# Substitutions in a minibinder against a CopG domain protein

The target is a ribbon-helix-helix protein CopG domain-containing protein from Acidobacteriota.

Target sequence: MAILDTETTAISEADRAANRVCPVTVKLTQEEHRAVTEHAEELGQARSEWMRDVILRELQTSSNDPLLEEVVGIRLLLINVLRPLAGGQQIAAEAFDKLLEHVGTRKQEIVQKMVSARRT

Starting minibinder sequence: SPPLSEKQTRDIVEALALLASFPAFLRLLRTPEGRREIREVLEEYAGRPLSDEEFDALVRAGIKAAQ

Backbone model:
Amino acid sequence: MAILDTETTAISEADRAANRVCPVTVKLTQEEHRAVTEHAEELGQARSEWMRDVILRELQTSSNDPLLEEVVGIRLLLINVLRPLAGGQQIAAEAFDKLLEHVGTRKQEIVQKMVSARRT
Amino acid sequence: SPPLSEKQTRDIVEALALLASFPAFLRLLRTPEGRREIREVLEEYAGRPLSDEEFDALVRAGIKAAQ
């Protein structure tokens, strides 16, 4: 059946080859429709492909705040560089690389502790 | 407030220079929120507030030292 909501219901040959056969329909205001269409055109992307990418990205988004993780990571890194410098030590490249690895694993844990601390 | 010591200045500039190679650090410096967070760490290290002029000068020196 051709669904006469012309914005989202067509299935192309590329969609079939990729096994993308499940249409999803959303109703937008005229202004919303124009904004979505213009945005996809600015990206050089078909509107349906842009919408698919947005949906998949949102589904992959955890409850984590990526900006908060970046802030926590940079703060932790800066503190752990300044501490040995204050003590008159130099920072070897290997020590700095290990610090980066440690910060990468710790920043998610620290964000979760900050969220949890609000309950107390 | 008293000026930063020569050691405090060197420590801060060296730390900023080390971080200047990371895109995430540079992204934070472009936002008011990120600059505030970085400034707070430097102020804790220095044991006093930094003026806008002091902070901007330290950042410029760190970026320059990384080149």

Every structure and binding outcome below comes from computational prediction, not from measurement.

## Binder helix 3 near target L82 and A86

Step 1 makes Y45D in the starting design, which serves as the template (the best design so far), and the result is a predicted loss in binding. Y45, in binder helix 3, rests against target L82 and A86. Aspartate is short and charged, probably a poor partner for these nonpolar residues, and the variant cannot be placed reliably on the target. The template keeps its tyrosine.

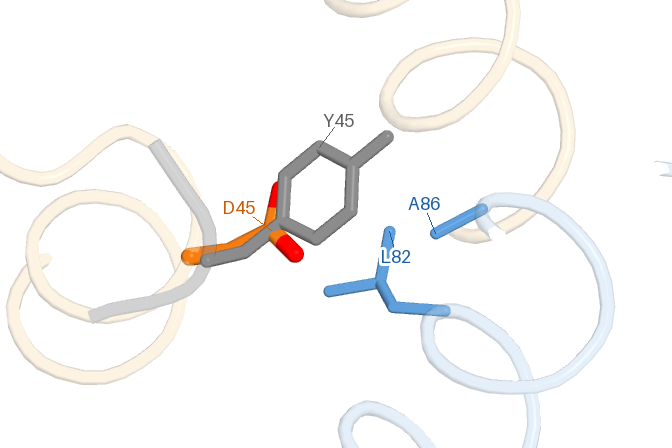
Y45D beside target L82 and A86, with the old side chain in gray, the new one in orange and target residues in blue. The close-ups each come from a single predicted structure, whose polar contacts are dashed; only those that persist from model to model count as bonds in the text.

Step 2, Y45M, gives a large predicted loss. Methionine is nonpolar, but it offers target L82 and A86 a flexible chain in place of a flat ring, and no dependable binding mode emerges. Hydrophobicity alone appears insufficient here.

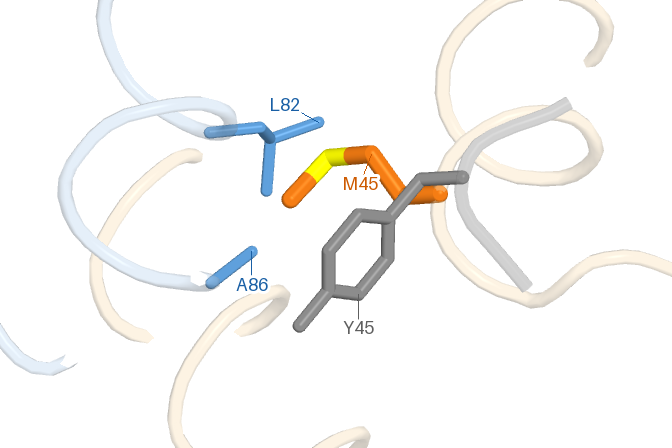
Y45M, overlaid on the earlier design's pose, with target L82 and A86.

A large predicted loss also follows Y45I in step 3. Isoleucine branches close to the backbone and may not reach across target L82 and A86 as tyrosine does. The modelled complex is uncertain, so contacts cannot explain why both nonpolar replacements fare worse than aspartate.

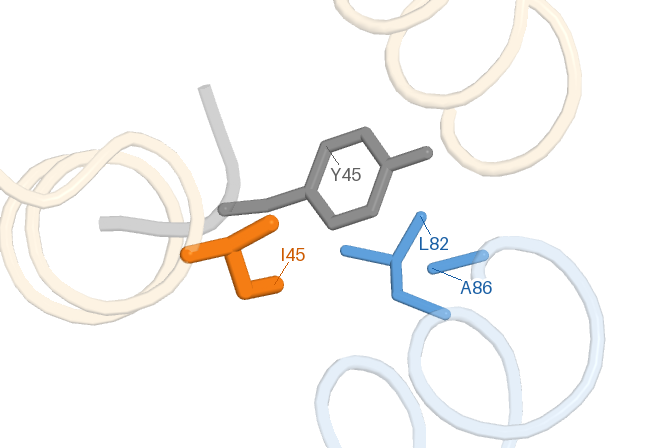
Y45I with target L82 and A86.

Step 4 tries L42F+Y45D, and the predicted loss is large. In the template, L42 of helix 3 only grazes target L78 and L82. The pair adds bulk there while removing the ring at position 45, and leaves the binder's placement unresolved. The loss exceeds that of Y45D alone, which suggests that phenylalanine adds a penalty in this background.

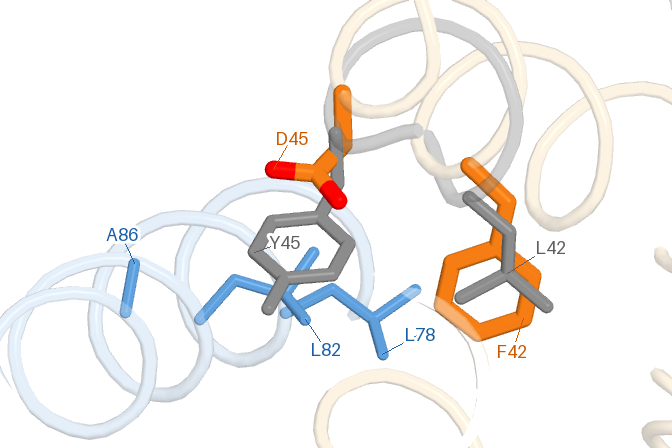
L42F+Y45D with target L78, L82 and A86.

## Binder helices 1 and 3 along target V71 to A86

In step 5, L19F produces a large predicted loss. L19 of helix 1 lies against target L77 and L78, in the middle of the nonpolar site. A rigid, larger ring may not fit between the helices, although the variant's structure is too uncertain to confirm crowding.

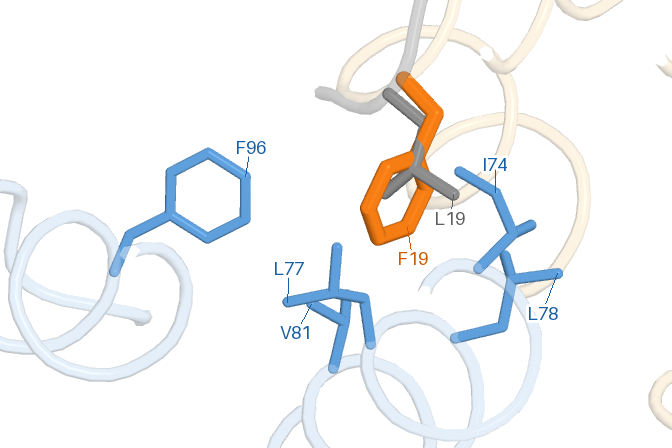
L19F with target I74, L77, L78, V81 and F96.

Step 6 introduces K7M+I38W, with a large predicted loss. K7 of helix 1 donates a hydrogen bond to the backbone of target L85 and touches A86, while I38 of helix 3 lightly brushes target I74 and L78. Methionine cannot make that bond, and tryptophan needs much more room. Either could be responsible, and no reliable complex is available to distinguish them. The starting design remains the template.

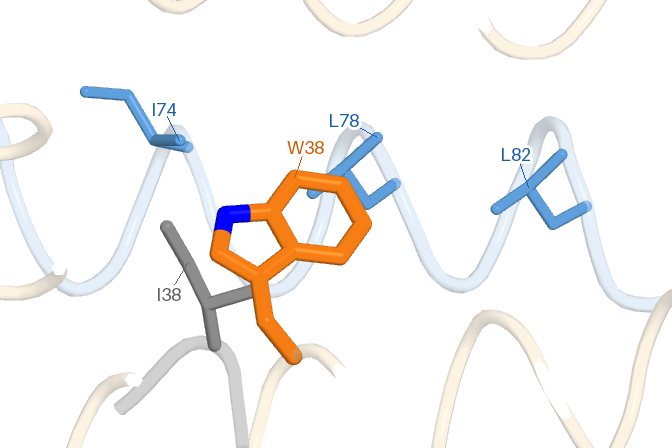
I38W with target I74, L78 and L82.

Step 7, E37T, yields a predicted gain. E37 of helix 3 lies against target V71 and R75, and engages R75 through both a salt bridge and a backbone hydrogen bond. Threonine keeps the packing but neither polar interaction. Elsewhere, binder I38 settles against target I74, and binder E44 replaces E40 as a salt-bridge partner of R75. The shorter side chain may let helix 3 sit more snugly while another glutamate balances the arginine's charge. E37T is carried forward in the new template.

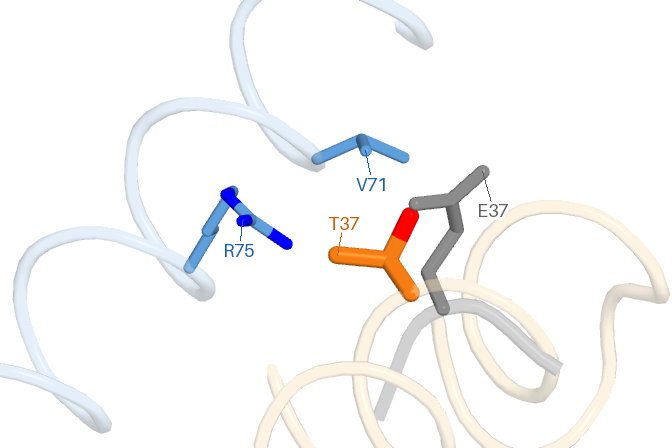
E37T with target V71 and R75.

With Y45W, step 8 returns a predicted loss. Tryptophan preserves the contacts with target L82 and A86 and also reaches R83, but binder V41 loses its contact with target I79. The larger ring may displace the neighbouring turn of helix 3, offsetting its extra reach.

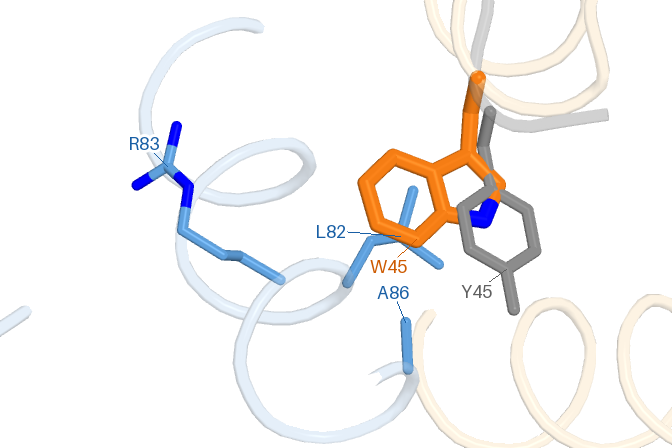
Y45W with target L82, R83 and A86.

K7L+E33Y, in step 9, leads to a predicted loss. Leucine gives up the hydrogen bond to target L85 and the contact with A86, and finds no lasting partner. In helix 3, E33 only skims target L67 and V71, whereas tyrosine sits against V71. The lost hydrogen bond plausibly outweighs the new packing, but neither substitution is tested alone.

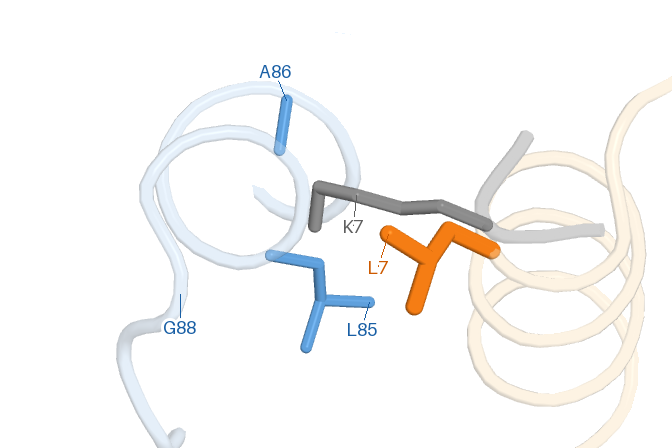
K7L with target L85, A86 and G88.

Step 10 makes L42W and incurs a large predicted loss. Like leucine, tryptophan has only marginal contact with target L78 and L82. The changes occur elsewhere: binder A15 and L19 pick up target V81 and F96, respectively, while binder R27 loses its salt bridge to target E70 and binder I38 leaves target I74. Bulk at position 42 probably disturbs the arrangement of the binder's helices, a reading consistent with L42F+Y45D.

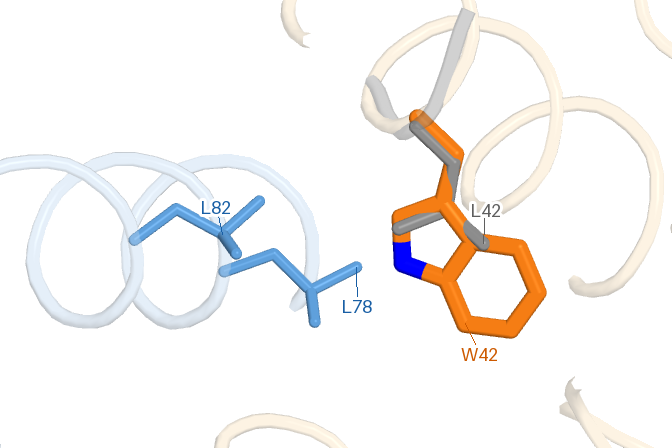
L42W with target L78 and L82.

In step 11, L19V brings a predicted gain. Valine touches the same target residues as the template's leucine: I74, L77 and L78. Its neighbours in helix 1 add contacts, A15 with target V81 and L18 with target F96. Taken with L19F, this suggests that a compact side chain lets the helix approach the target more closely. The template now carries L19V+E37T.

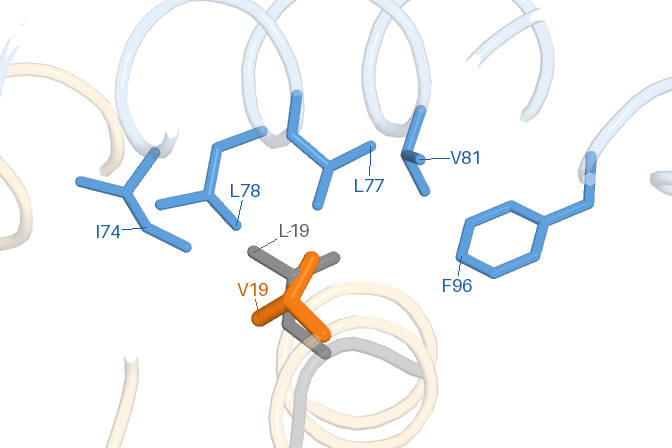
L19V with target I74, L77, L78, V81 and F96.

Step 12, L16N, leaves predicted binding about the same. Both side chains make only glancing contact with target L78, which may be why this helix 1 position accepts a polar residue. Binder V19 loses its contact with target I74 at no evident cost. The substitution is not retained.

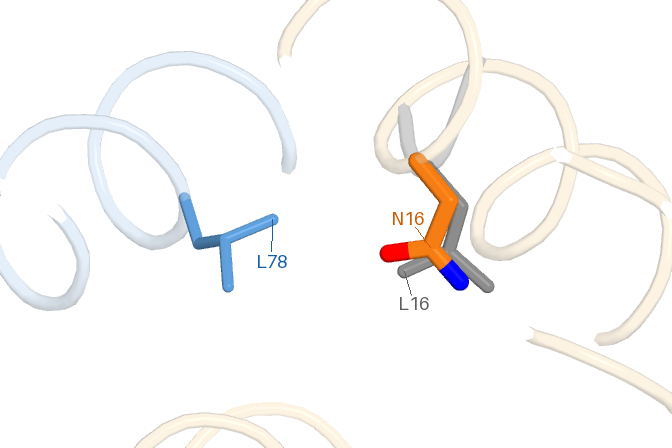
L16N with target L78.

## The charged and nonpolar patches from target E70 to L100

Step 13 combines R27M+E44P, and the outcome is a predicted loss. R27 of helix 2 pairs with target E70, and E44 of helix 3 with target R75. Neither replacement holds a stable contact with the target. Binder L18 gains target V81, but binder V19, L28 and E33 lose target I74, E70 and L67, respectively. Removal of the salt bridges is a likely cause, and proline may also distort helix 3, but these effects cannot be separated.

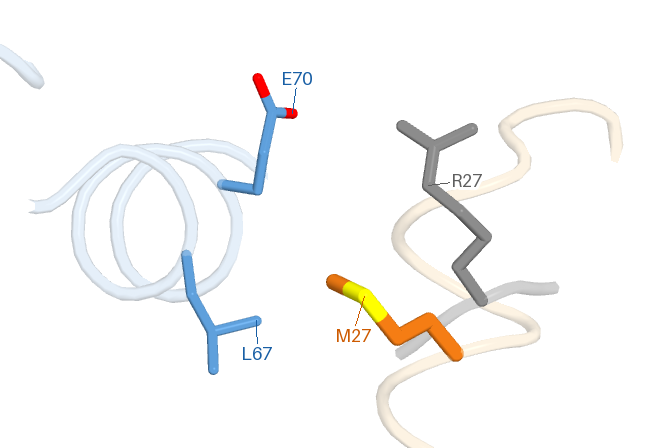
R27M with target L67 and E70.

Y45F, in step 14, is predicted to be neutral. Phenylalanine covers target L82 and A86 as tyrosine does, so the hydroxyl appears dispensable. Across the variants at this position, a six-membered aromatic ring seems to fit better than a larger ring or a nonaromatic side chain. Y45 stays in the template.

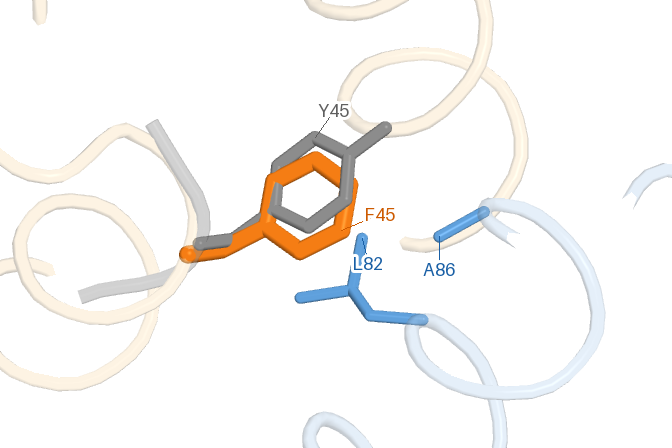
Y45F with target L82 and A86.

Step 15 tests L18M, with no appreciable change in predicted binding. Methionine keeps the contact between helix 1 and target F96, and extends to I91 in a target loop. Its greater flexibility may cancel the benefit of that added contact. The template retains leucine.

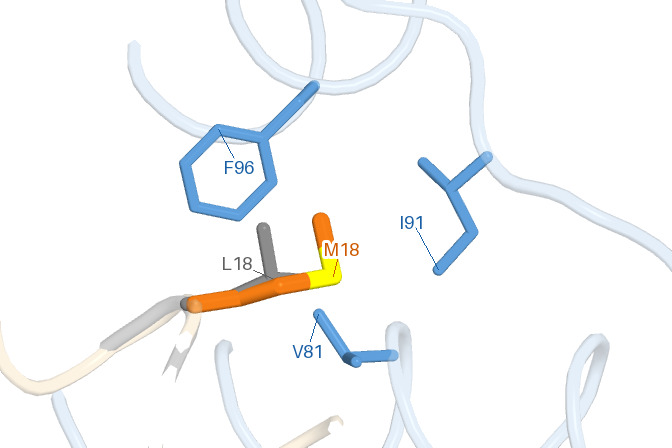
L18M with target V81, I91 and F96.

For L28W in step 16, the predicted loss is large. L28 of helix 2 nestles among target E70, V71 and I74, whereas the tryptophan variant has no well-defined position on the target. The space that accommodates leucine is probably too tight for an indole ring.

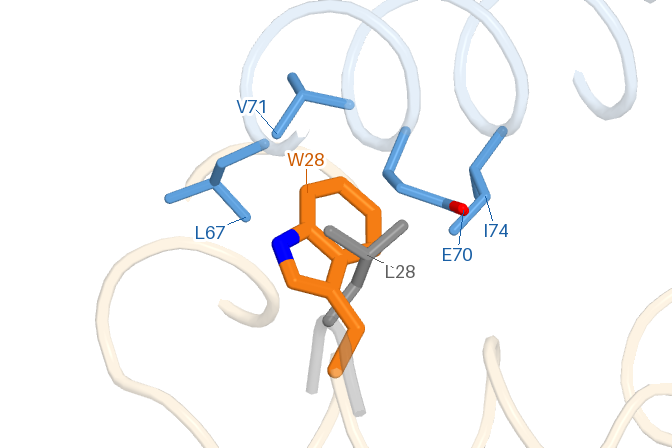
L28W with target L67, E70, V71 and I74.

Step 17, E14T, makes essentially no difference to predicted binding. Threonine, like glutamate, leans on target L85 from helix 1, so the charge seems unimportant to this contact. The salt bridge between binder E44 and target R75 also disappears, which suggests that it is not essential. The template is unchanged.

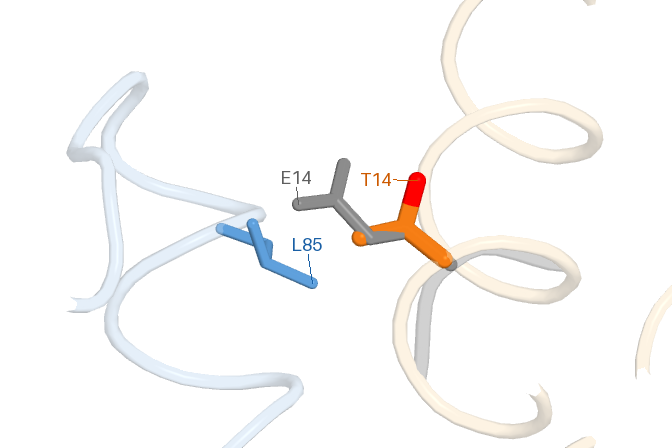
E14T with target L85.

In step 18, F22D+E40S gives a predicted gain. F22, in the loop between helices 1 and 2, lies against target F96 and L100, while aspartate only brushes L77 and L100. In helix 3, E40 has no persistent target contact in the template, and serine just reaches R75. Binder L18 also gains a contact with target I91. These changes do not readily explain the gain, since aromatic packing is lost. A smaller loop residue might let helix 1 shift toward I91, but neither substitution can be credited alone. Both enter the template.

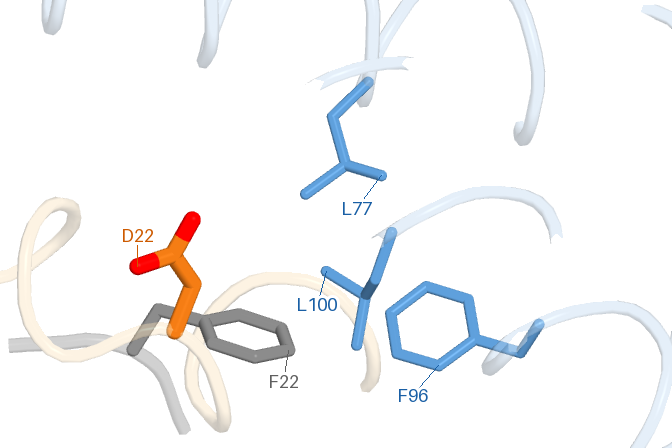
F22D with target L77, F96 and L100.

Step 19 makes V41A, and predicted binding holds level. V41 of helix 3 meets target R75, L78 and I79, whereas alanine reaches only L78. The additional contacts of valine evidently add little in this background. The substitution is not adopted.

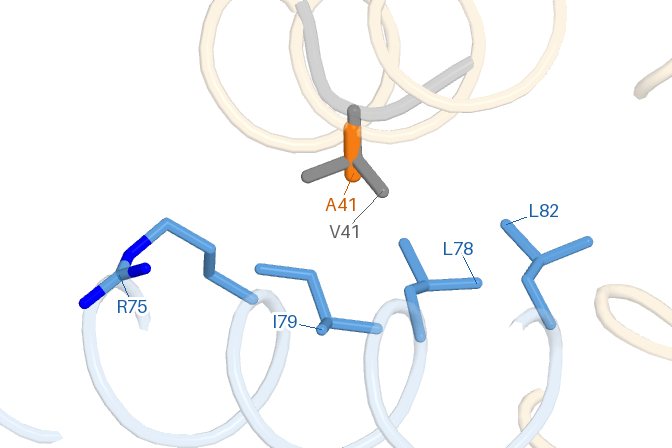
V41A with target R75, L78, I79 and L82.

## The complete interface

The best design is the template from step 18. It carries L19V+F22D+E37T+E40S, shows a large predicted gain over the starting design, and has a confidently modelled interface.

Final minibinder sequence: SPPLSEKQTRDIVEALALVASDPAFLRLLRTPEGRRTIRSVLEEYAGRPLSDEEFDALVRAGIKAAQ

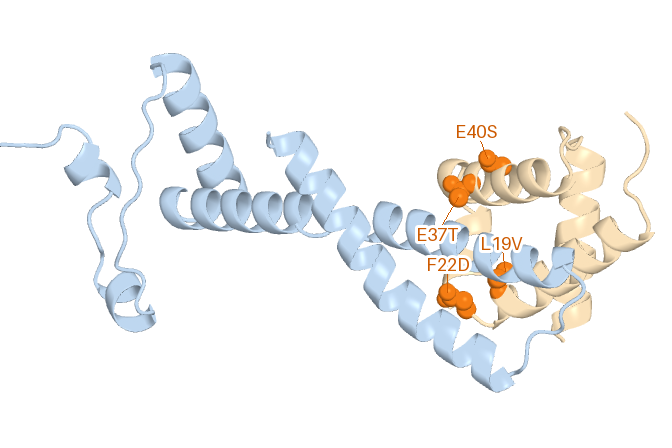
The final complex, with the target in pale blue, the binder in pale orange and side chains that differ from the start as orange spheres.

The predictions favor a binder that covers the target's nonpolar helical surface, from V71 to A86, with closely fitting side chains. Binder A15, V19, F25, L28, I38 and V41 cover the centre, around target I74, L78 and L82, and binder L18 extends to target I91 and F96. Compact residues are preferred at binder positions 19 and 37, where valine and threonine each bring a predicted gain and their neighbours make new contacts. Position 28 does much better with leucine than with tryptophan, and position 45 favors tyrosine or phenylalanine against target L82 and A86.

At the edges, the favored design keeps binder K7 hydrogen-bonded to the backbone of target L85 and A86, binder R27 paired with target E70, and binder E44 paired with target R75. Support for these residues is less direct, because they are replaced only in paired substitutions, and the E44 bridge can lapse without a predicted loss. Likewise, binder D22 and S40 are supported only as a pair. Binder positions 14, 16, 18 and 41 each tolerate the one alternative tried.

The predictions disfavor bulky aromatic residues at binder positions 19, 28 and 42, and possibly 38, as well as tryptophan or the nonaromatic residues tried at position 45. An added contact is not enough by itself: the predictions favor side chains sized so that the neighbouring residues can also lie against the target.